Q: What chemical problem does this site on Cas5, a CRISPR-associated protein from Methanomicrobiales, pose for a binder?

A: It mixes basic and acidic side chains with valines and aromatic rings. A binder has to cover greasy surface without stranding charges away from water or a partner.

Q: The target sequence is: MNLLIISRPGVRIYHELRKSETAWYALRFYDPLETPIGIYISIGSLSAALSLASDLKYFIRKYGIDHFFEVKPGLFCTSAVAKSKYLTRDNASGKWPWKIYVQIDSNATINRYSTLPENGIIVVDGKTQGDYLIPVYCTEEEYVVFQYVF

The starting minibinder, of 94 residues, is: MELKYKKLIEQGESLVNRTAKVFGEDDVDVKEARQILSQIKEIAEEKDPREGLRVSFRELVYALFRVISADPSQKELMKALQDLFASISEVFNS

Here is the predicted structure of the unmutated complex.
Amino acid sequence: MNLLIISRPGVRIYHELRKSETAWYALRFYDPLETPIGIYISIGSLSAALSLASDLKYFIRKYGIDHFFEVKPGLFCTSAVAKSKYLTRDNASGKWPWKIYVQIDSNATINRYSTLPENGIIVVDGKTQGDYLIPVYCTEEEYVVFQYVF
Amino acid sequence: MELKYKKLIEQGESLVNRTAKVFGEDDVDVKEARQILSQIKEIAEEKDPREGLRVSFRELVYALFRVISADPSQKELMKALQDLFASISEVFNS
């Protein structure tokens, strides 16, 4: 499974983590991949991914816009969903009732929608150059924040 | 300034202040939210503020979401953020 951390505009979070002995030591067992929108980290389990995100909390908050957990290829969730006792193999297969769409352009401008944007093409791999549109499972509370378009 | 924008600014400022009380003024997203709120107040005094306010209020919600969502125990702040987003949507969806 993977942890995706999206950099703030003008920030290379990979570079910032590399500069920190503490953060880079936390990453010593992983092979972090710098991407056009941030950093992608392959991790053996969800529990380990949650622990790593906690260890990097300061850097994620300071240098990142957001972070998501890829529980299956192309299947992302928020930290709140990832911590849920109901995040099982069956629920992770698309039975979760609330989902937002996170759009990230090449300038690291981020938008969140409760419905698929018109003409949106889903691009989720974190390695591809260009705009991204990532479906992300979320809580009802998170979904309600973004249910309107304006 | 139009009354609808003044009410949104008051609601947004109240939420920023409440968020800062919980997470501290030195929090990166709280600082960003305050900068955006200051920009909103300046834009609101312009001749044609609607588009600038629409963009800036969206950014305010995103900054507040990042800090509030980091602590799931802050249900009251999250509800206030939902209310703010709904109020913004009501003003700008015409």

How is each candidate judged?

A: Against the template, meaning the best design so far. All structures and binding effects here are computed, and none is measured in a laboratory.

Q: What does Asp29→Gly + Arg54→Ile do to the binder?

A: Predicted affinity is lower, so the starting design stays the template. The edits remove charges from helices 2 and 3, but neither design has a reliable placement on the target, so contacts cannot explain the difference.

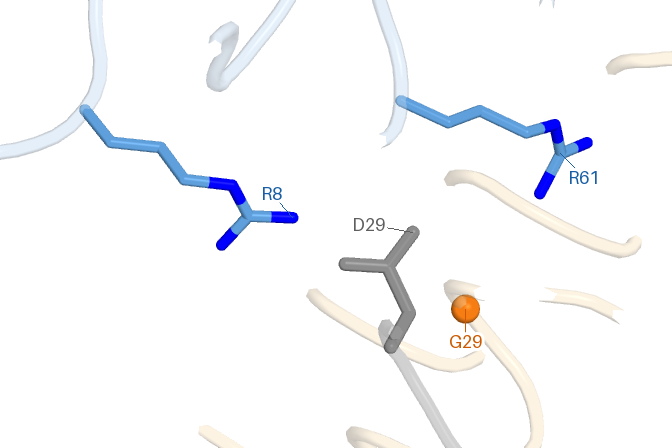
Asp29→Gly is shown with target Arg8 and Arg61, with the old side chain gray, the new one orange and target residues blue, as in all close-ups. Throughout, dashed lines are the polar contacts of just the one model drawn; the text counts only contacts that most of the models share.

Q: And Val61→Phe?

A: It underperforms in silico and is dropped. Helix 3 gains a bulky ring, yet the binder's position remains uncertain, leaving the cause open.

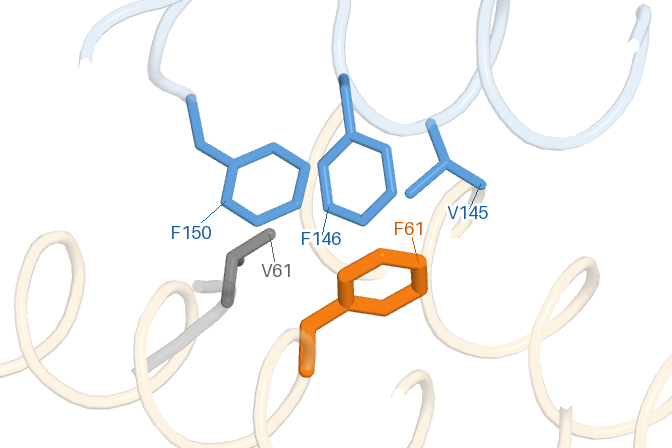
Val61→Phe is shown with target Val145, Phe146 and Phe150.

Q: How does Val28→Ile + Ile88→Ala fare?

A: The pair is predicted to boost binding and becomes the template. A well-defined complex now emerges: Ile28 in helix 2 rests against target Arg61 and Lys62, and Ala88 in helix 4 meets target Phe150. A larger side chain at one spot and a smaller one at the other may improve the fit, though their contributions cannot be separated.

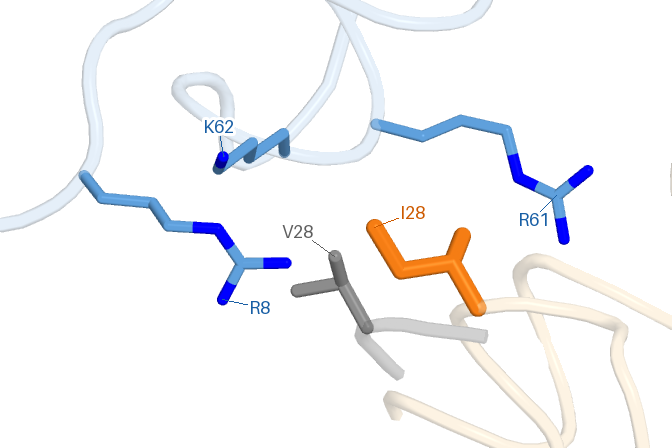
Val28→Ile appears with target Arg8, Arg61 and Lys62.

Q: What about Asp29→Ala + Met78→Gln + Gln82→Phe?

A: This candidate is far less likely to bind, by the model, and is discarded. In the template, Asp29 forms a salt bridge with target Arg61, while Met78 and Gln82 in helix 4 touch target Val145 and Val144, respectively. The edited binder has no dependable placement. Losing the charge pair or disturbing the cover over the valines could each be responsible.

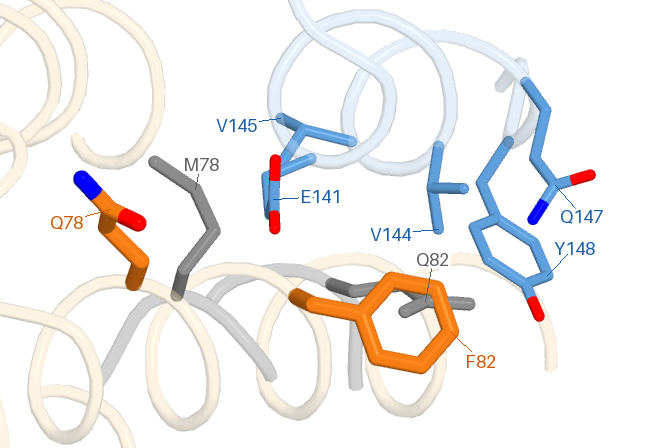
Gln82→Phe + Met78→Gln is drawn with target Glu141, Val144, Val145 and Tyr148.

Q: What happens with Tyr62→Glu?

A: Predicted affinity is much higher, and the edit is carried forward. Tyr62 in helix 3 lies against target Phe146. Glu62 keeps that contact, reaches target Asn111 and Arg112, and forms both a salt bridge with that arginine and a hydrogen bond to its backbone. A carboxylate seems well suited to this combination of positive charge and backbone donor.

Elsewhere, binder Arg54 and Arg58 gain hydrogen bonds to the target backbone at Phe150 and Arg112, respectively, and Ile28 trades target Lys62 for Arg8. Binder Glu32 loses its salt bridge with target Arg8, and binder Phe57 eases away from target Phe150.

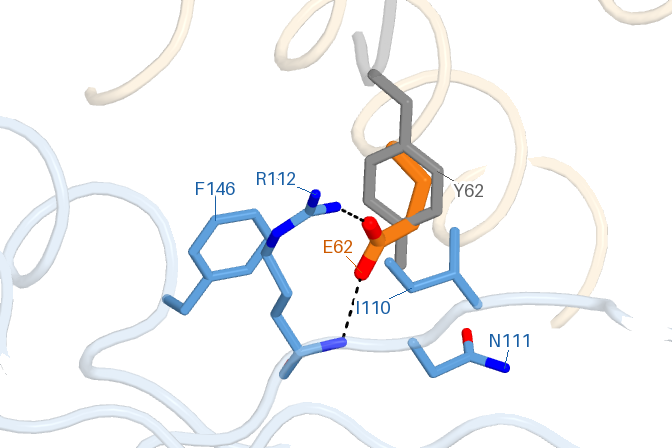
Tyr62→Glu is shown with target Ile110, Asn111, Arg112 and Phe146.

Q: And Lys75→Leu + Asn93→Lys?

A: Together they are predicted to diminish binding, so the template stands. Lys75 pairs with target Glu141, and Asn93 hydrogen-bonds to the backbone of target Val149. Neither replacement keeps a lasting contact, suggesting that at least one of these polar links along helix 4 is useful.

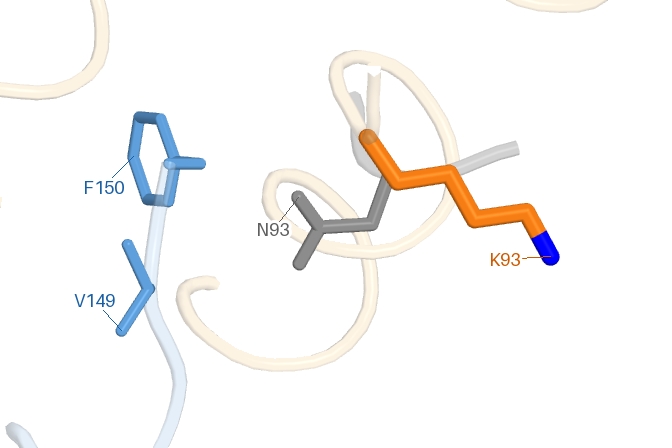
Asn93→Lys appears with target Val149 and Phe150.

Q: What comes of Glu32→Arg + Arg54→Trp + Glu62→Ser?

A: The set is predicted to destabilize the complex severely and is not kept. Glu32 in helix 2 only grazes target Arg8, whereas Arg32 presses a like charge against it. Trp54 loses the hold that Arg54 has on target Phe150. Ser62 hydrogen-bonds to target Arg112 but cannot form a salt bridge.

Binder Arg58 also loses its links to target Phe150 and the Arg112 backbone. New hydrogen bonds from binder Arg66 to the target backbone apparently fail to compensate, and no single edit can be blamed.

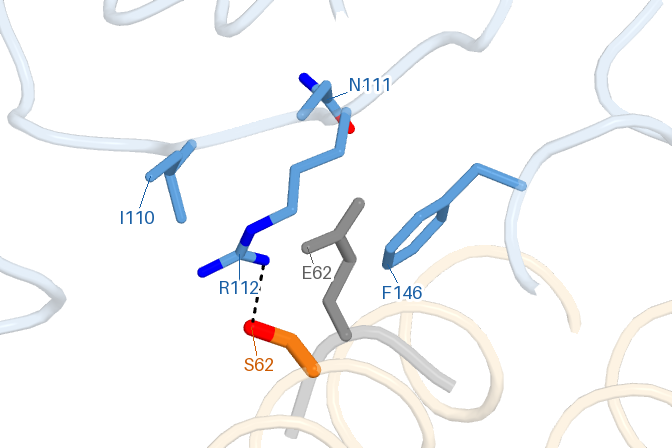
Glu62→Ser is drawn with target Asn111, Arg112 and Phe146.

Q: How about Asp27→Ala + Arg58→Asn + Ala70→Gly?

A: It underperforms by a wide margin in silico and is set aside. In the template, loop residue Asp27 pairs with target Arg61, and Arg58 lies against target Tyr113 and Phe150 while bonding to the Arg112 backbone. Ala70 has no regular partner. The candidate cannot be placed reliably, perhaps because those charged side chains are gone, or because glycine loosens helix 3.

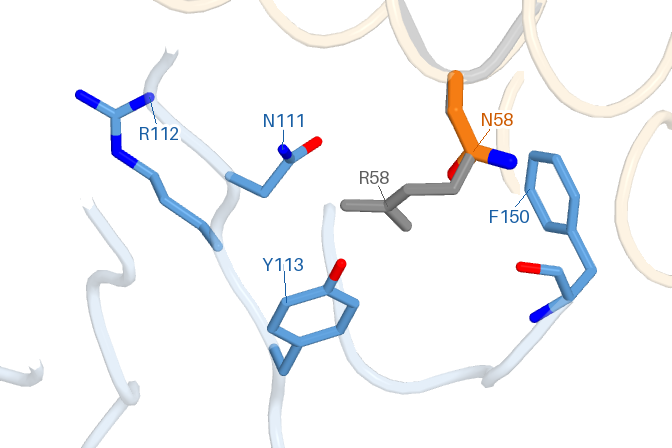
Arg58→Asn is overlaid on the template's pose, with target Asn111, Arg112, Tyr113 and Phe150.

Q: What does Phe65→Arg + Lys75→Asn + Ala86→Thr do?

A: Predicted affinity is much lower, and the template is unchanged. Phe65 in helix 3 nestles among target Arg112, Glu142, Val145 and Phe146, Lys75 pairs with target Glu141, and Ala86 touches target Tyr148. No clear binding arrangement survives the edits. Arginine may be a poor substitute for a ring in that partly greasy spot, but the other edits could matter too.

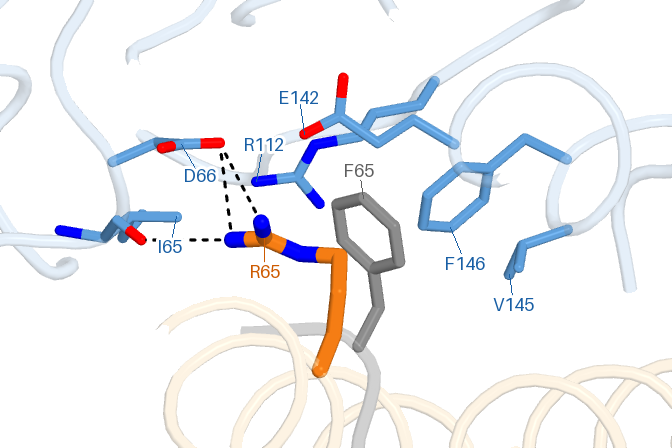
Phe65→Arg is shown with target Arg112, Glu142, Val145 and Phe146.

Q: And Arg58→Lys?

A: Predicted affinity is essentially unchanged, so Arg58 stays. Lysine preserves the hydrogen bond to the target Arg112 backbone and the contact with Phe150, giving up target Tyr113 while bonding to Asn111. Either long, positive side chain seems to serve.

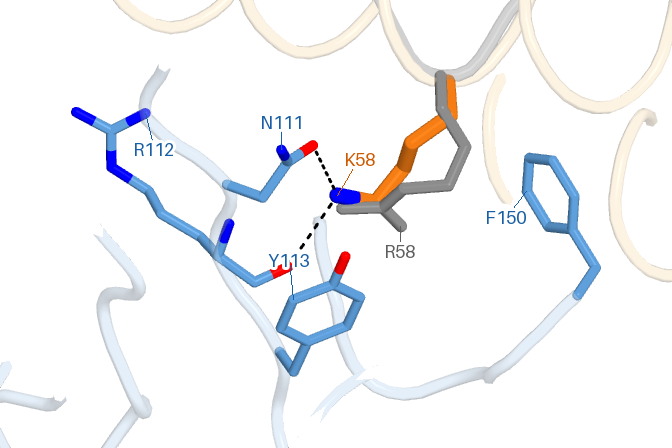
Arg58→Lys appears with target Asn111, Arg112, Tyr113 and Phe150.

Q: What about Arg58→Lys + Ser89→Ala?

A: It performs on a par with the template in silico and is not adopted. Lys58 again holds the target Arg112 backbone and Phe150 without Tyr113. In helix 4, Ala89 retains serine's contact with target Tyr148 and adds Phe150, with no evident net benefit.

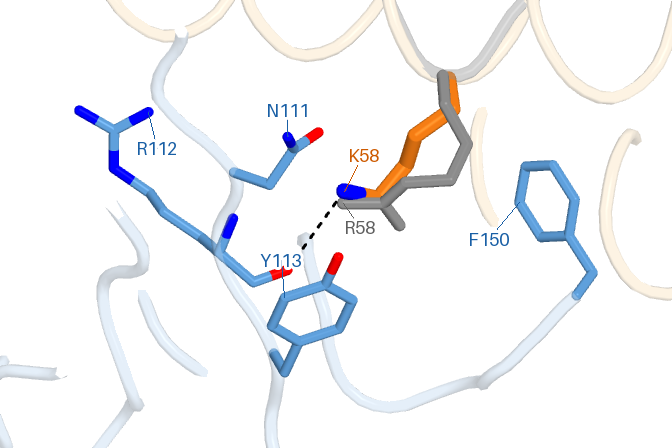
Arg58→Lys in this candidate is drawn with target Asn111, Arg112, Tyr113 and Phe150.

Q: How does Glu62→His fare?

A: It is predicted to diminish binding sharply, so Glu62 remains. Histidine still touches target Asn111, Arg112 and Phe146 and keeps the backbone hydrogen bond, but the salt bridge disappears. Binder Glu32 gains a salt bridge with target Arg8, and Arg58 a bond to the target Phe150 backbone, without making up the loss. This points to negative charge at position 62 as important, beyond simply filling the space.

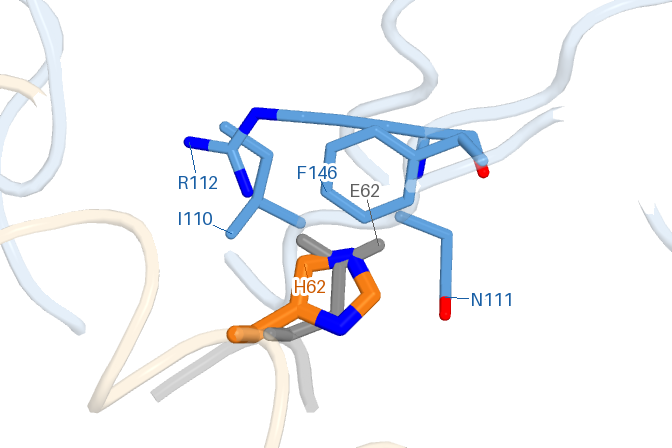
Glu62→His is shown with target Asn111, Arg112 and Phe146.

Q: And Ser89→Ala by itself?

A: By the model, it is about as likely to bind as the template, which keeps Ser89. Alanine touches target Phe150 as well as serine's partner, Tyr148. The hydroxyl appears dispensable beside these rings.

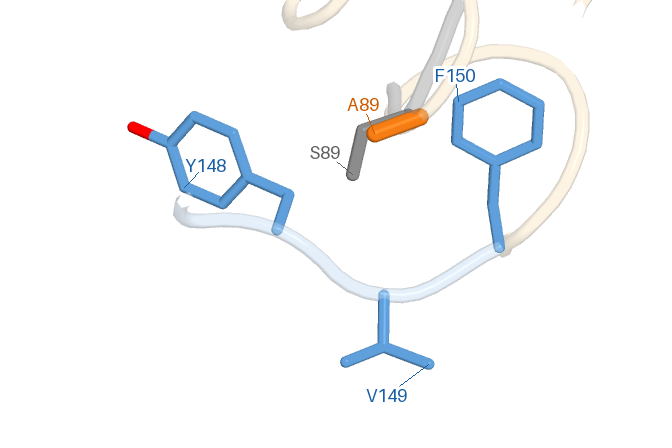
Ser89→Ala appears with target Tyr148, Val149 and Phe150.

Q: What happens with Glu62→Asp?

A: Predicted affinity is lower, and glutamate is retained. Aspartate keeps the salt bridge with target Arg112 but loses the backbone hydrogen bond and the close fit against target Asn111, Arg112 and Phe146. Being one methylene shorter, it probably supplies the charge without the reach.

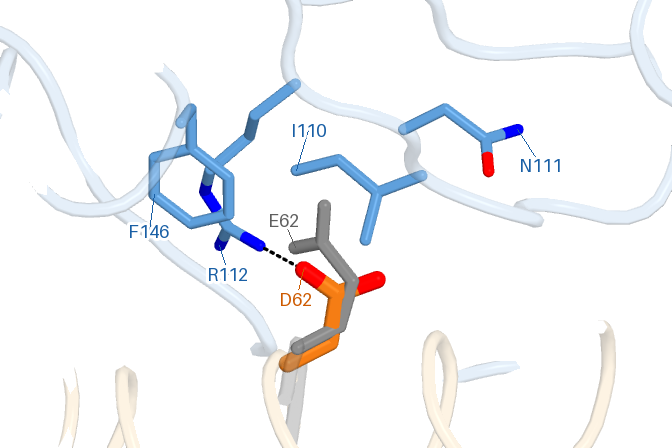
Glu62→Asp is drawn with target Asn111, Arg112 and Phe146.

Q: What comes of Asp27→Lys + Arg66→Tyr + Phe85→Met?

A: The model rates it far less likely to bind, and it is dropped. In the template, Asp27 pairs with target Arg61, Arg66 touches target Ile65 while near the like charge of Arg8, and Phe85 in helix 4 contacts target Val145, Phe146, Tyr148 and Phe150. The candidate has no trustworthy placement. Reversing the charge opposite target Arg61 is a plausible cause, though it is not isolated.

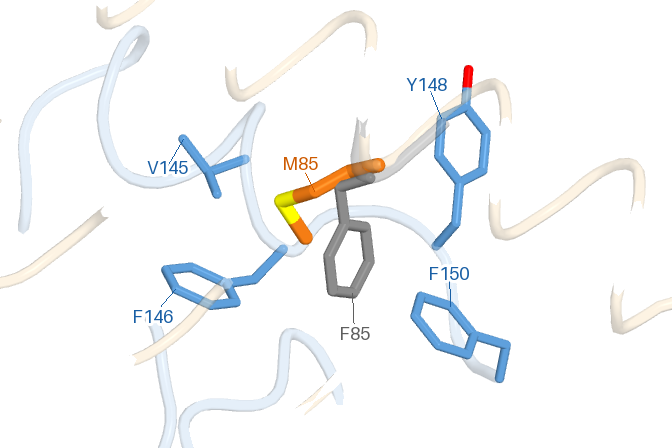
Phe85→Met is overlaid on the template's pose, with target Val145, Phe146, Tyr148 and Phe150.

Q: How about Ser69→Lys + Ala70→Gln + Phe85→Ser?

A: These edits are predicted to stabilize the complex, and all enter the template. Ser69 and Ala70 in helix 3 have no persistent partners, whereas Lys69 forms a salt bridge with target Asp66, and Gln70 lies against target Arg61 and hydrogen-bonds to it. Ser85 exchanges the ring's broad contact for a hydrogen bond to the target Val145 backbone. Binder Met78 also settles against target Glu141, where Lys75 keeps only its salt bridge.

The new polar links may outweigh the lost ring, but whether Ser85 helps or is merely tolerated is unresolved.

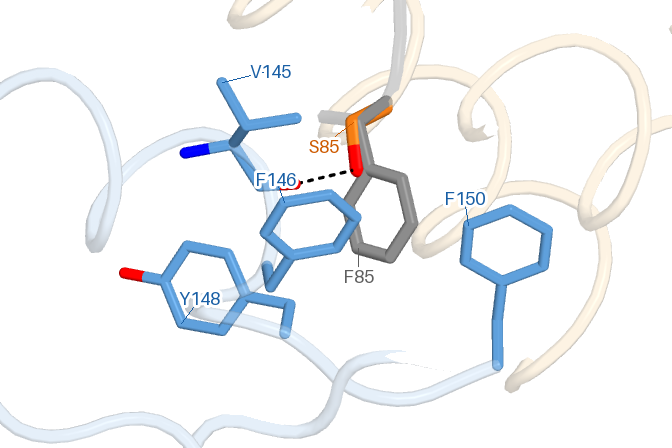
Phe85→Ser is shown with target Val145, Phe146, Tyr148 and Phe150.

Q: And Phe57→Ile?

A: Predicted binding holds about level, so Phe57 stays. This helix 3 ring only brushes target Phe150, and isoleucine sits more snugly against it. Extra contact with a target residue already so well surrounded seems to add little.

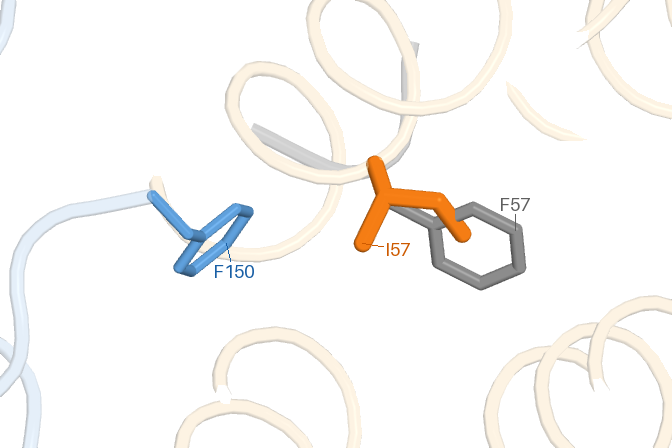
Phe57→Ile appears with target Phe150.

Q: Which design is best overall?

A: The one carrying Val28→Ile + Tyr62→Glu + Ser69→Lys + Ala70→Gln + Phe85→Ser + Ile88→Ala. Its predicted affinity is far higher than the starting design's, and its interface is modelled with confidence.

Its sequence is: MELKYKKLIEQGESLVNRTAKVFGEDDIDVKEARQILSQIKEIAEEKDPREGLRVSFRELVEALFRVIKQDPSQKELMKALQDLSASASEVFNS

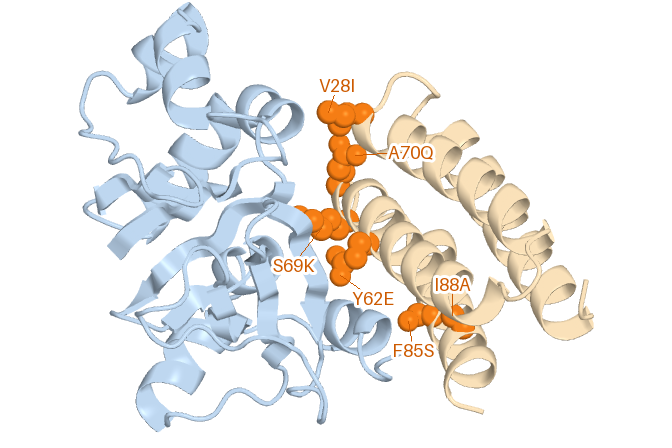
The whole final complex is shown with the target pale blue, the binder pale orange and side chains that differ from the start as orange spheres.

Q: What does this target want from a binder?

A: The predictions most clearly favor glutamate at binder position 62, apparently for having both the charge and the length to engage target Arg112 and its backbone. Nearby, position 58 accepts either arginine or lysine.

Evidence elsewhere rests mostly on combined edits and modelled contacts. It favors complementary charges: Asp27 and Asp29 facing target Arg61, Lys69 facing target Asp66, and Lys75 facing target Glu141. Gln70 adds a hydrogen bond to target Arg61, while Arg54, Gln82, Ser85 and Asn93 bond to the backbone of the target's C-terminal stretch. Phe65 provides nonpolar cover for target Val145 and Phe146, and small residues at 88 and 89 join Phe92 around target Phe150.

The predictions disfavor tyrosine, histidine or aspartate at 62. More tentatively, they argue against removing the acids at 27 and 29, placing a positive charge at 32 beside target Arg8, or replacing the ring at 65 with arginine.